# Designing a nanobody against FliW

The starting design is a 115-residue nanobody modelled against the flagellar assembly protein FliW from Aquipuribacter. It lays CDR2 across a hydrophobic surface and runs CDR3 along the edge of a target strand.

Target sequence: MSVMTEETTLTGGRAVQLVHPLPGLPGVTRYRLRGLDEAGVLFTLDSEEGEAVEVSLLLAAPWAFFPDYAPVLSDEDVDLLGLSRAEDALLFVVLTAGETAAGSTANLLAPVVVNQVDDRAVQVLLTGTELPVRAPLAAAA

Starting nanobody: EVQLVESGGGLVQAGESLRLSCAASGSNSGFAFMGWYRQPPGKQREGVAAILFFGSTVYAESVKGRFAISKANAKNTVYLQMNSLRPEDTAVYYCKVIVGQLGYWGQGTQVTVSS

Here is the predicted structure of the unmutated complex.
């Protein structure tokens, strides 16, 4: 089942339900998470509802670019996600393209966290940390 | 805002080639993602190929070795070269780009491959 098919590796994806809309994007909570690569590093998160405009985010699994990234979720976020175990949390960071790869960044302060058991998701704000909103991807070349 | 104009679709015989183009306008910033999806008759839309902002390309397994995605940055245009076409490649092909947090789709161009 985790092998989608050899012919349609980019199809299907999984539906995720955001507990709250993303900041600045009210009214949109149903999304689809699609993998882009076989290594499981790159994804899109695309809205499946909304009034006027499709929301699409480019996401990365942080282990590929930031191997030391290990954020601690607050008790409130754990409760919102319904997490029973730490390993049920899938972490994704939002990528922002610059003019070049060197100008492109990842938001380490506000990861998107998915409970892989029931596909609930929250964009978590890791307040009280020194994590950057615009972590450069240049070192990941 | 962002406008996408797709072209290059049509009717061809199996084994032939087509080149799809998607010209994007209306954005002053870089595209995080430029790619092609397709929707075969009676099936869900599926990813075909994409170029990411750092130059990496990704392909669906079913098209590897036959299709090639490329872009012309000065024209904000992405191309899909489709070689060795098969009847199962028949679909409406859609261009998608991501700018900021917003996804934009073209209107679609029909590709029909007859046996």
């Amino acid at each position: 089942m985790s092998v989608m098919t050899e012919e349609t590796t980019l199809t299907g994806g999984r539906a995720v339900q955001l507990v709250h809309p993303l900041p600045g994007l009210p009214g949109v909570t149903r999304y689809r998470l699609r993998g882009l690569d076989e290594a499981g590093v790159l994804f899109t998160l695309d809205s499946e509802e909304g009034e006027a405009v499709e929301v699409s985010l480019l996401l990365a699994a942080p282990w590929a670019f930031f191997p030391d990234y290990a954020p601690v979720l607050s008790d409130e976020d754990v409760d919102l996600l319904g997490l029973s175990r730490a390993e049920d949390a899938l972490l994704f960071v939002v990528l922002t393209a610059g003019e070049t790869a060197a100008g492109s960044t990842a938001n380490l302060l506000a990861p998107v966290v998915v409970n892989q058991v029931d596909d609930r998701a929250v964009q978590v704000l890791l307040t009280g940390t020194e994590l950057p909103v615009r972590a450069p991807l240049a070192a990941a070349a | 805002e962002v406008q996408l104009v797709e072209s290059g679709g049509g009717l061809v015989q199996a084994g032939e080639s087509l080149r799809l183009s998607c010209a994007a306008s209306g954005s002053n910033s870089g595209f995080a993602f430029m790619g092609w999806y397709r929707q075969p008759p009676g099936k869900q839309r599926e990813g075909v190929a994409a170029i990411l902002f750092f130059g990496s390309t990704v392909y669906a397994e079913s098209v590897k070795g036959r299709f090639a995605i490329s872009k012309a940055n000065a024209k904000n245009t992405v191309y899909l070269q489709m070689n060795s076409l098969r009847p199962e490649d028949t679909a409406v092909y859609y261009c998608k780009v991501i700018v900021g947090q917003l996804g934009y789709w073209g209107q679609g161009t029909q590709v029909t491959v007859s046996s």

All structures and binding changes here are computed, not measured. Numbering is sequential along each chain, with no antibody scheme, and residues belong to the nanobody unless marked as the target's.

F33, L52, F53, F54 and V58 cover a patch that includes target L36, L42, L58 and L95. Q101 and G103 make backbone hydrogen bonds with target S56 and E54, while K96 forms salt bridges with target D46 and E54. Each mutant is compared with the parent sequence, meaning the best design so far.

## 1. What does G30→A/L52→K/L102→N do?

This mutant is predicted to bind far more weakly, and the parent sequence stays. In the parent, G30 grazes target A97 and G98, L52 packs against target L42 and L58, and L102 rests on target V53. The mutant has no reliable pose, so its contacts are unknown. Putting charged or polar groups in place of leucines on a greasy surface is plausibly costly, but no single mutation can be blamed.

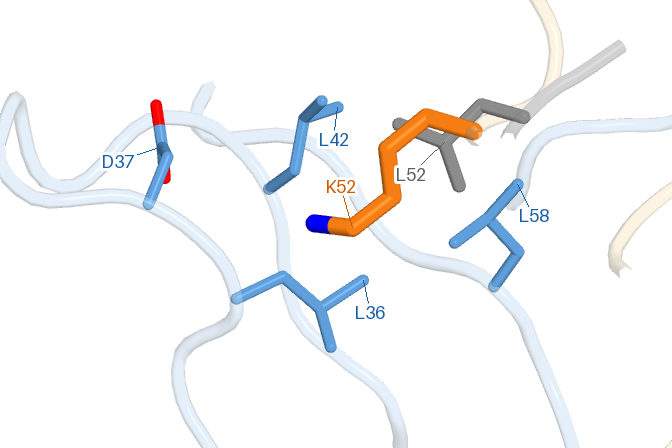
L52→K laid onto the parent's pose near target L36, D37, L42 and L58, with the old side chain gray, the new one orange and target residues blue. The close-ups each come from a single predicted structure, whose polar contacts are dashed; the description keeps to bonds found in a majority of the models.

## 2. How does A32→G/F54→I fare?

The pair is predicted to bind better and becomes the parent sequence. Position 32 in CDR1 still only brushes target L58 and A97, and I54 in CDR2 packs against target L42 as phenylalanine did. Both residues are smaller, which may ease the fit, but the contacts do not explain the gain.

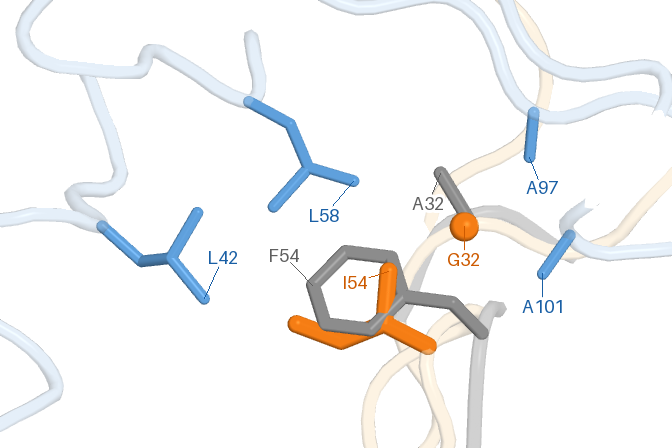
F54→I and A32→G, with target L42, L58, A97 and A101.

## 3. What happens with G30→A alone?

Predicted binding is about the same, so the parent sequence is kept. G30 lightly touches the target's A97–E99 loop. Alanine's methyl group packs against target A97 and G98, and I54 gains target A101, without evident benefit. Alanine here therefore seems an unlikely cause of the first mutant's loss.

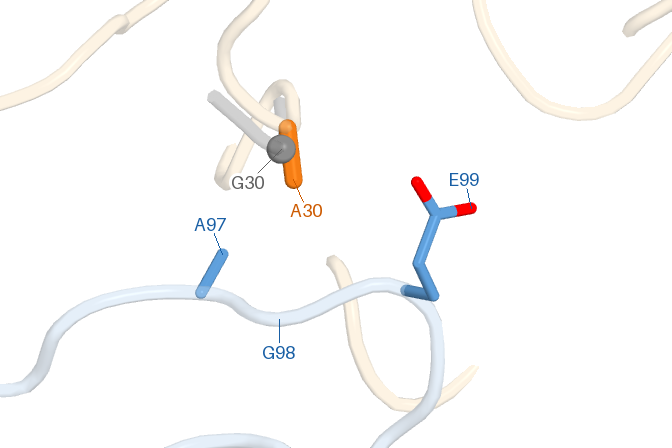
G30→A beside target A97, G98 and E99.

## 4. Does F31→Y change binding?

The mutant is predicted to bind more tightly, and Y31 is carried forward. Either ring at this CDR1 position makes only glancing contact with target A97. The added hydroxyl finds no target partner, so the contacts leave the improvement unexplained.

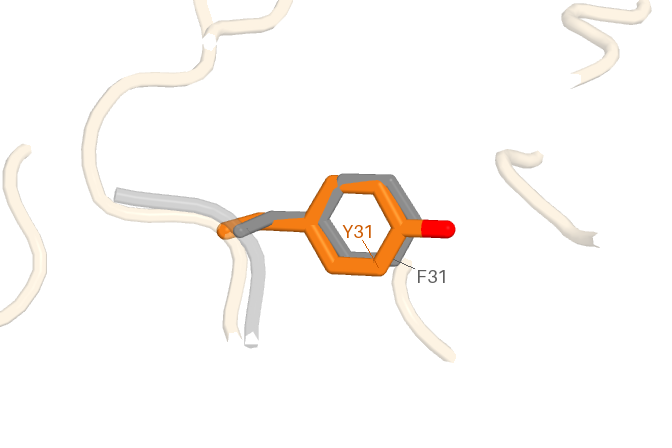
F31→Y, with no target residue close enough to be drawn.

## 5. What is the effect of V58→D?

The mutation is predicted to be very harmful and is dropped. In CDR2, V58 packs against target L10 and L36. Aspartate keeps L36 and hydrogen-bonds to target T9, but loses L10. The new bond probably cannot repay the cost of stripping water from a charge beside leucines.

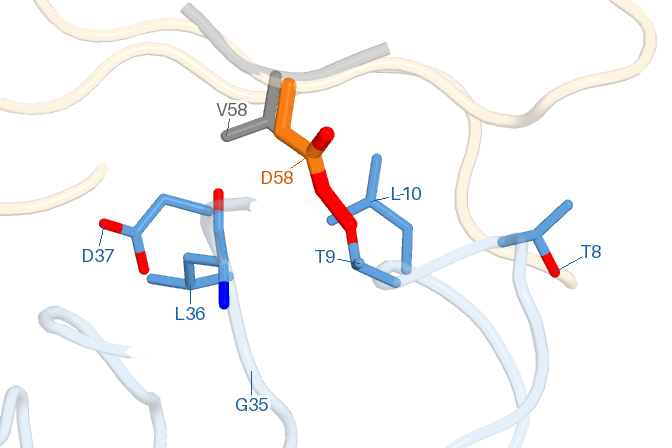
V58→D among target T8, T9, L10, G35, L36 and D37.

## 6. What follows from G32→A?

Restoring alanine is predicted to weaken binding, so G32 stays. Glycine skims target L58 and A97, whereas alanine packs against L58. Meanwhile F53 loses target A101 and I54 loses target L42, suggesting that even a methyl group disturbs the seating of CDR2. This reversal supports a contribution from glycine in mutant 2.

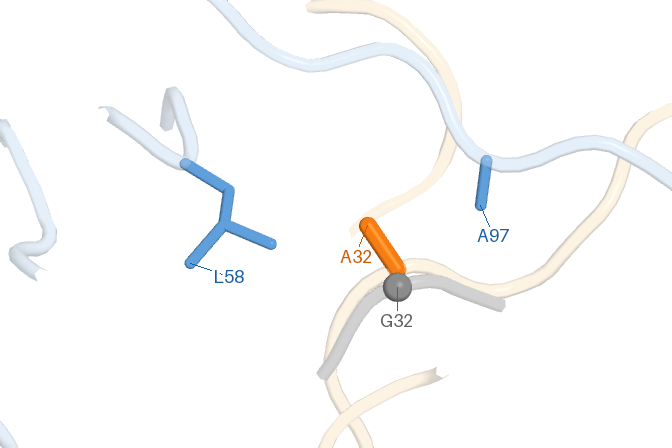
G32→A next to target L58 and A97.

## 7. How does S29→G/I54→N/Q101→I compare?

This mutant is predicted to bind more tightly and is the new parent sequence. In CDR3, I101 keeps glutamine's backbone bond with target S56 and its packing against target L57, and also reaches target L25. G29 grazes target E99, where serine had no lasting contact. N54 gives up packing on target L42, only brushing it and target A101, and F53 loses target A97.

A nonpolar side chain meeting the target's leucines is an attractive explanation, although the mutations are not separated.

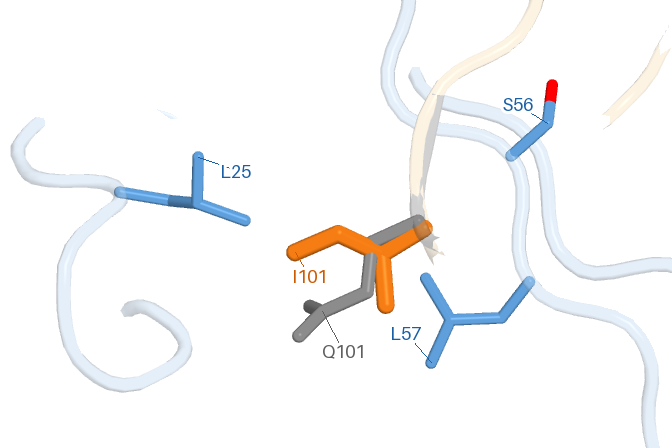
Q101→I with target L25, S56 and L57.

## 8. What comes of G30→S/Y31→I/F53→L?

Together these are predicted to be harmless but no help, and none is kept. S30 packs against target A97 and G98 and hydrogen-bonds to the G98 backbone, while I31 stays as peripheral as tyrosine. The smaller L53 holds target L95 and S104 and adds A97, but lets go of target L42, L58, A101 and L137.

Elsewhere I98 gains target L58, while F33, Y37 and V58 lose target T44, L10 and L36, respectively. Gains and losses may cancel, so leucine need not equal phenylalanine on its own.

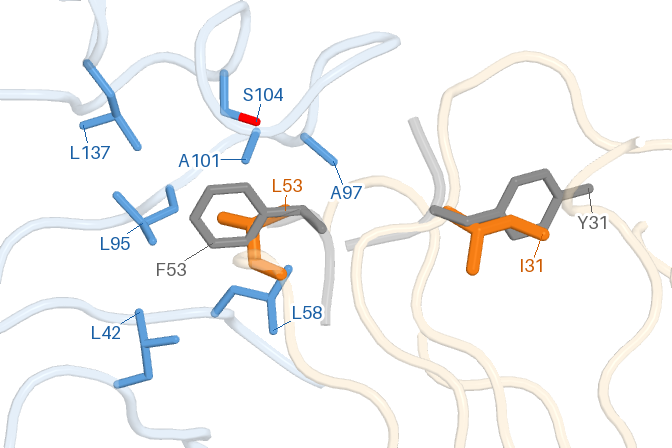
F53→L and Y31→I, with target L42, L58, L95, A97, A101, S104 and L137.

## 9. Does N28→S make a difference?

The mutant is predicted to bind about as well as the parent sequence, which stays. Both small polar side chains only graze target E99, as fits a position on the rim. G30 gains a backbone bond with target A97, and Y37 loses target L10.

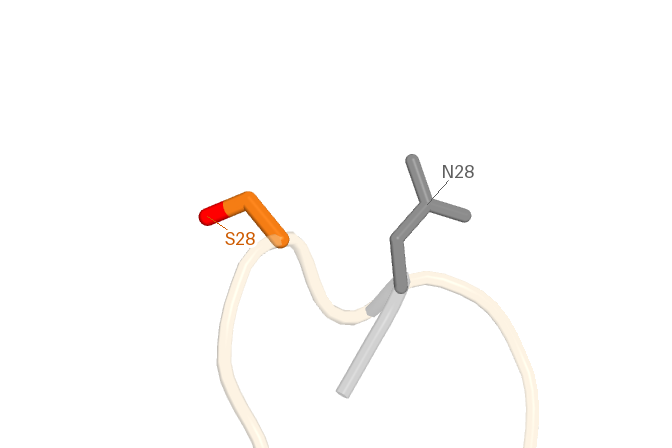
N28→S with the old binder laid onto the new pose and no target residue near enough to draw.

## 10. What about G30→N?

Predicted binding hardly changes, and glycine is retained. Asparagine turns light contact with target A97, G98 and E99 into real packing. As with alanine, this loop seems to offer room for a side chain but little reward.

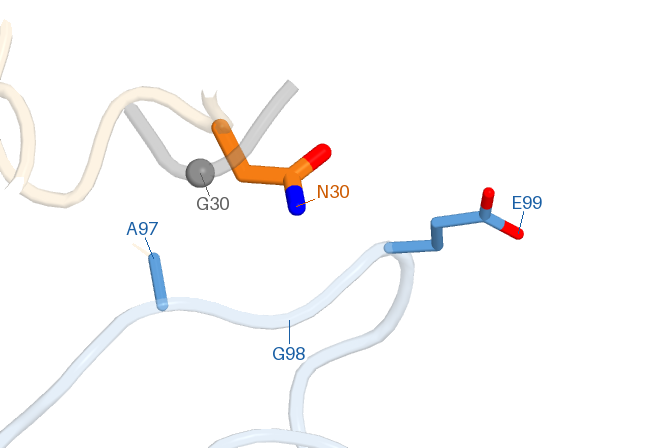
G30→N beside target A97, G98 and E99.

## 11. What does F53→P do?

This mutant is predicted to bind much worse and is set aside. F53 spans target L42, L58, L95, A101, S104 and L137. Proline packs only against target L58 and A97, with a backbone hydrogen bond to target S104.

The pose shifts: F33 and Y37 leave target L10, gaining target L58 and L36 respectively, G47 loses its backbone bond to target T11, and E61 meets the like-charged target E38. Proline probably offers too little hydrophobic reach, and its constrained backbone may also distort CDR2.

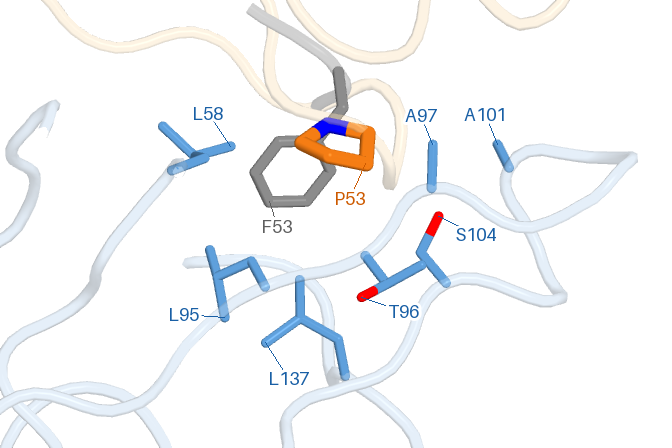
F53→P among target L58, L95, T96, A97, A101, S104 and L137.

## 12. How does V58→I/G100→K fare?

The pair is predicted to be neutral, leaving the parent sequence unchanged. V58 packs against target L36 in this parent, and the longer isoleucine also reaches target L10. Unlike aspartate, it keeps the site nonpolar. K100 in CDR3 brushes target S56 just as glycine does, forming no salt bridge, and G30 gains a backbone bond with target G98.

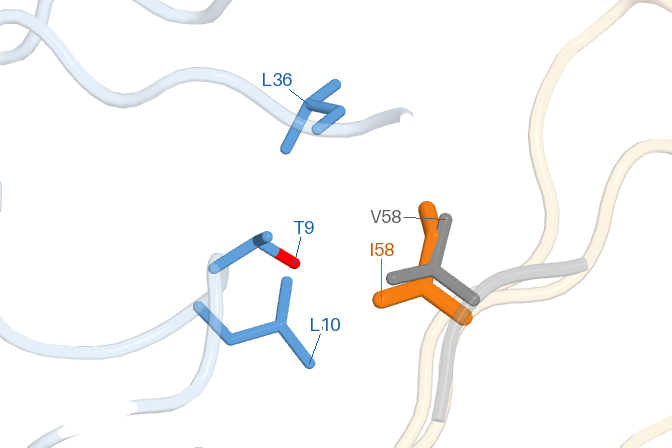
V58→I with target T9, L10 and L36.

## 13. What happens with N28→R/L52→F/I101→L?

Binding is predicted to be far weaker, so none of these is adopted. R28, like asparagine, only grazes target E99 despite its opposite charge. F52 keeps leucine's contacts with target L36 and L42 and adds target L58. L101 retains target L57 and the backbone bond with target S56 but misses target L25, and Y37 loses target L10.

Crowding at 52 or a poorer shape at 101 could be responsible, but this mutant cannot distinguish them.

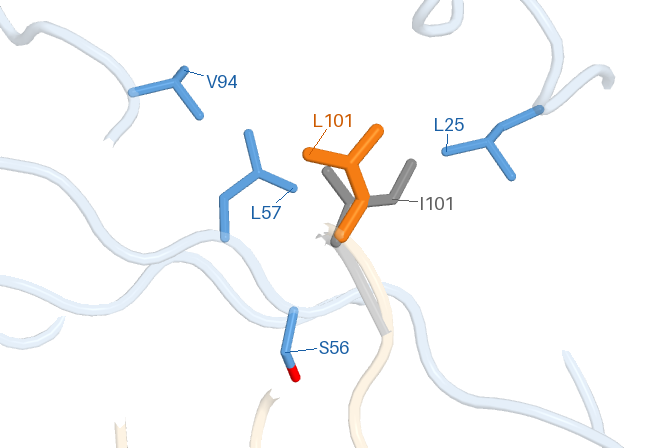
I101→L with target L25, S56, L57 and V94.

## 14. What is the effect of L52→N?

The mutation is predicted to be strongly harmful, and L52 remains. Asparagine still lies against target L36 and L42 and adds a hydrogen bond to the L36 backbone. However, Y37 loses target L10, G47 its bond to target T11, and F53 its packing on target S104. An amide probably suits these leucines poorly, which also makes lysine a likely contributor in mutant 1.

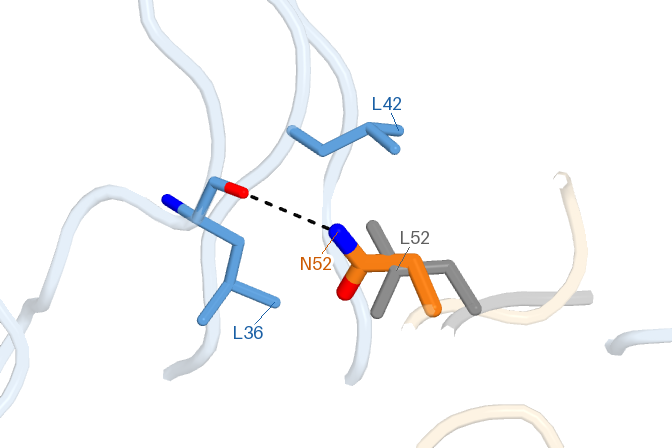
L52→N beside target L36 and L42.

## 15. How does F33→L/I101→Q/L102→I compare?

The mutant is predicted to bind worse, and the parent sequence stands. F33 in CDR1 packs against target L10, L36 and T44, whereas leucine merely brushes the last two. Q101 keeps target S56 and L57 but loses L25, and I102 rests on target V53 as leucine did.

Y37 and A50 also lose target L10 and G47 its bond to target T11, while G30 gains a backbone bond with target G98. Reduced hydrophobic packing at 33, 101 or both is a plausible cause.

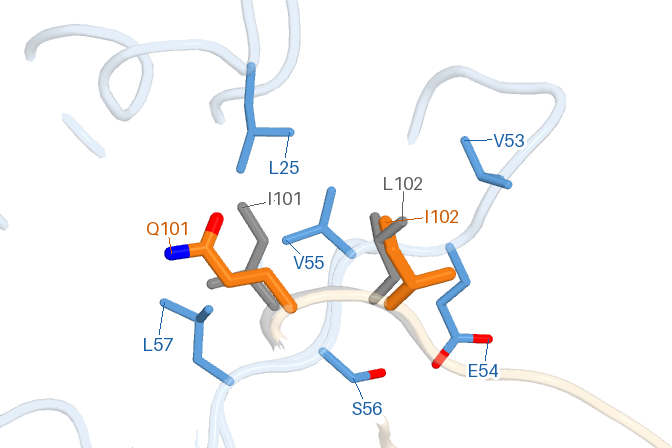
I101→Q and L102→I, with target L25, V53, E54, V55, S56 and L57.

## The resulting design

The best design is mutant 7, which differs from the start by S29→G/F31→Y/A32→G/F54→N/Q101→I. It is predicted to bind far more tightly than the starting nanobody, and its interface is modelled with confidence.

Final nanobody: EVQLVESGGGLVQAGESLRLSCAASGSNGGYGFMGWYRQPPGKQREGVAAILFNGSTVYAESVKGRFAISKANAKNTVYLQMNSLRPEDTAVYYCKVIVGILGYWGQGTQVTVSS

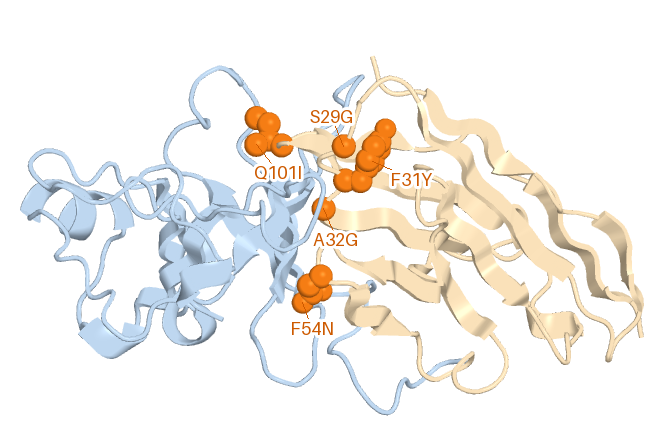
The whole final complex, with the target pale blue, the binder pale orange and side chains that differ from the start as orange spheres.

## What FliW wants from a binder

The predictions favor nonpolar side chains across the target's leucine-rich surface: leucine at 52 against target L36 and L42, a large hydrophobe such as F53 reaching target L58, L95 and L137, and valine or isoleucine at 58 on target L36. Glycine is preferred at 32 and, for unclear reasons, tyrosine over phenylalanine at 31. F33 on target L10, L36 and T44, and I101 on target L25 and L57, also look valuable, though neither is tested alone.

In CDR3, the best model keeps backbone bonds from I101 and G103 to target S56 and E54, with L102 on target V53. K96 pairs with target D46 and E54, and framework W105 hydrogen-bonds to that same E54. K96, G103 and W105 are never varied, so their importance is inferred from the structure.

The predictions disfavor asparagine and probably lysine at 52, aspartate at 58, and proline at 53. Extra packing at 30 brings no predicted gain, and a new hydrogen bond does not appear to make up for a polar group placed against the target's leucines.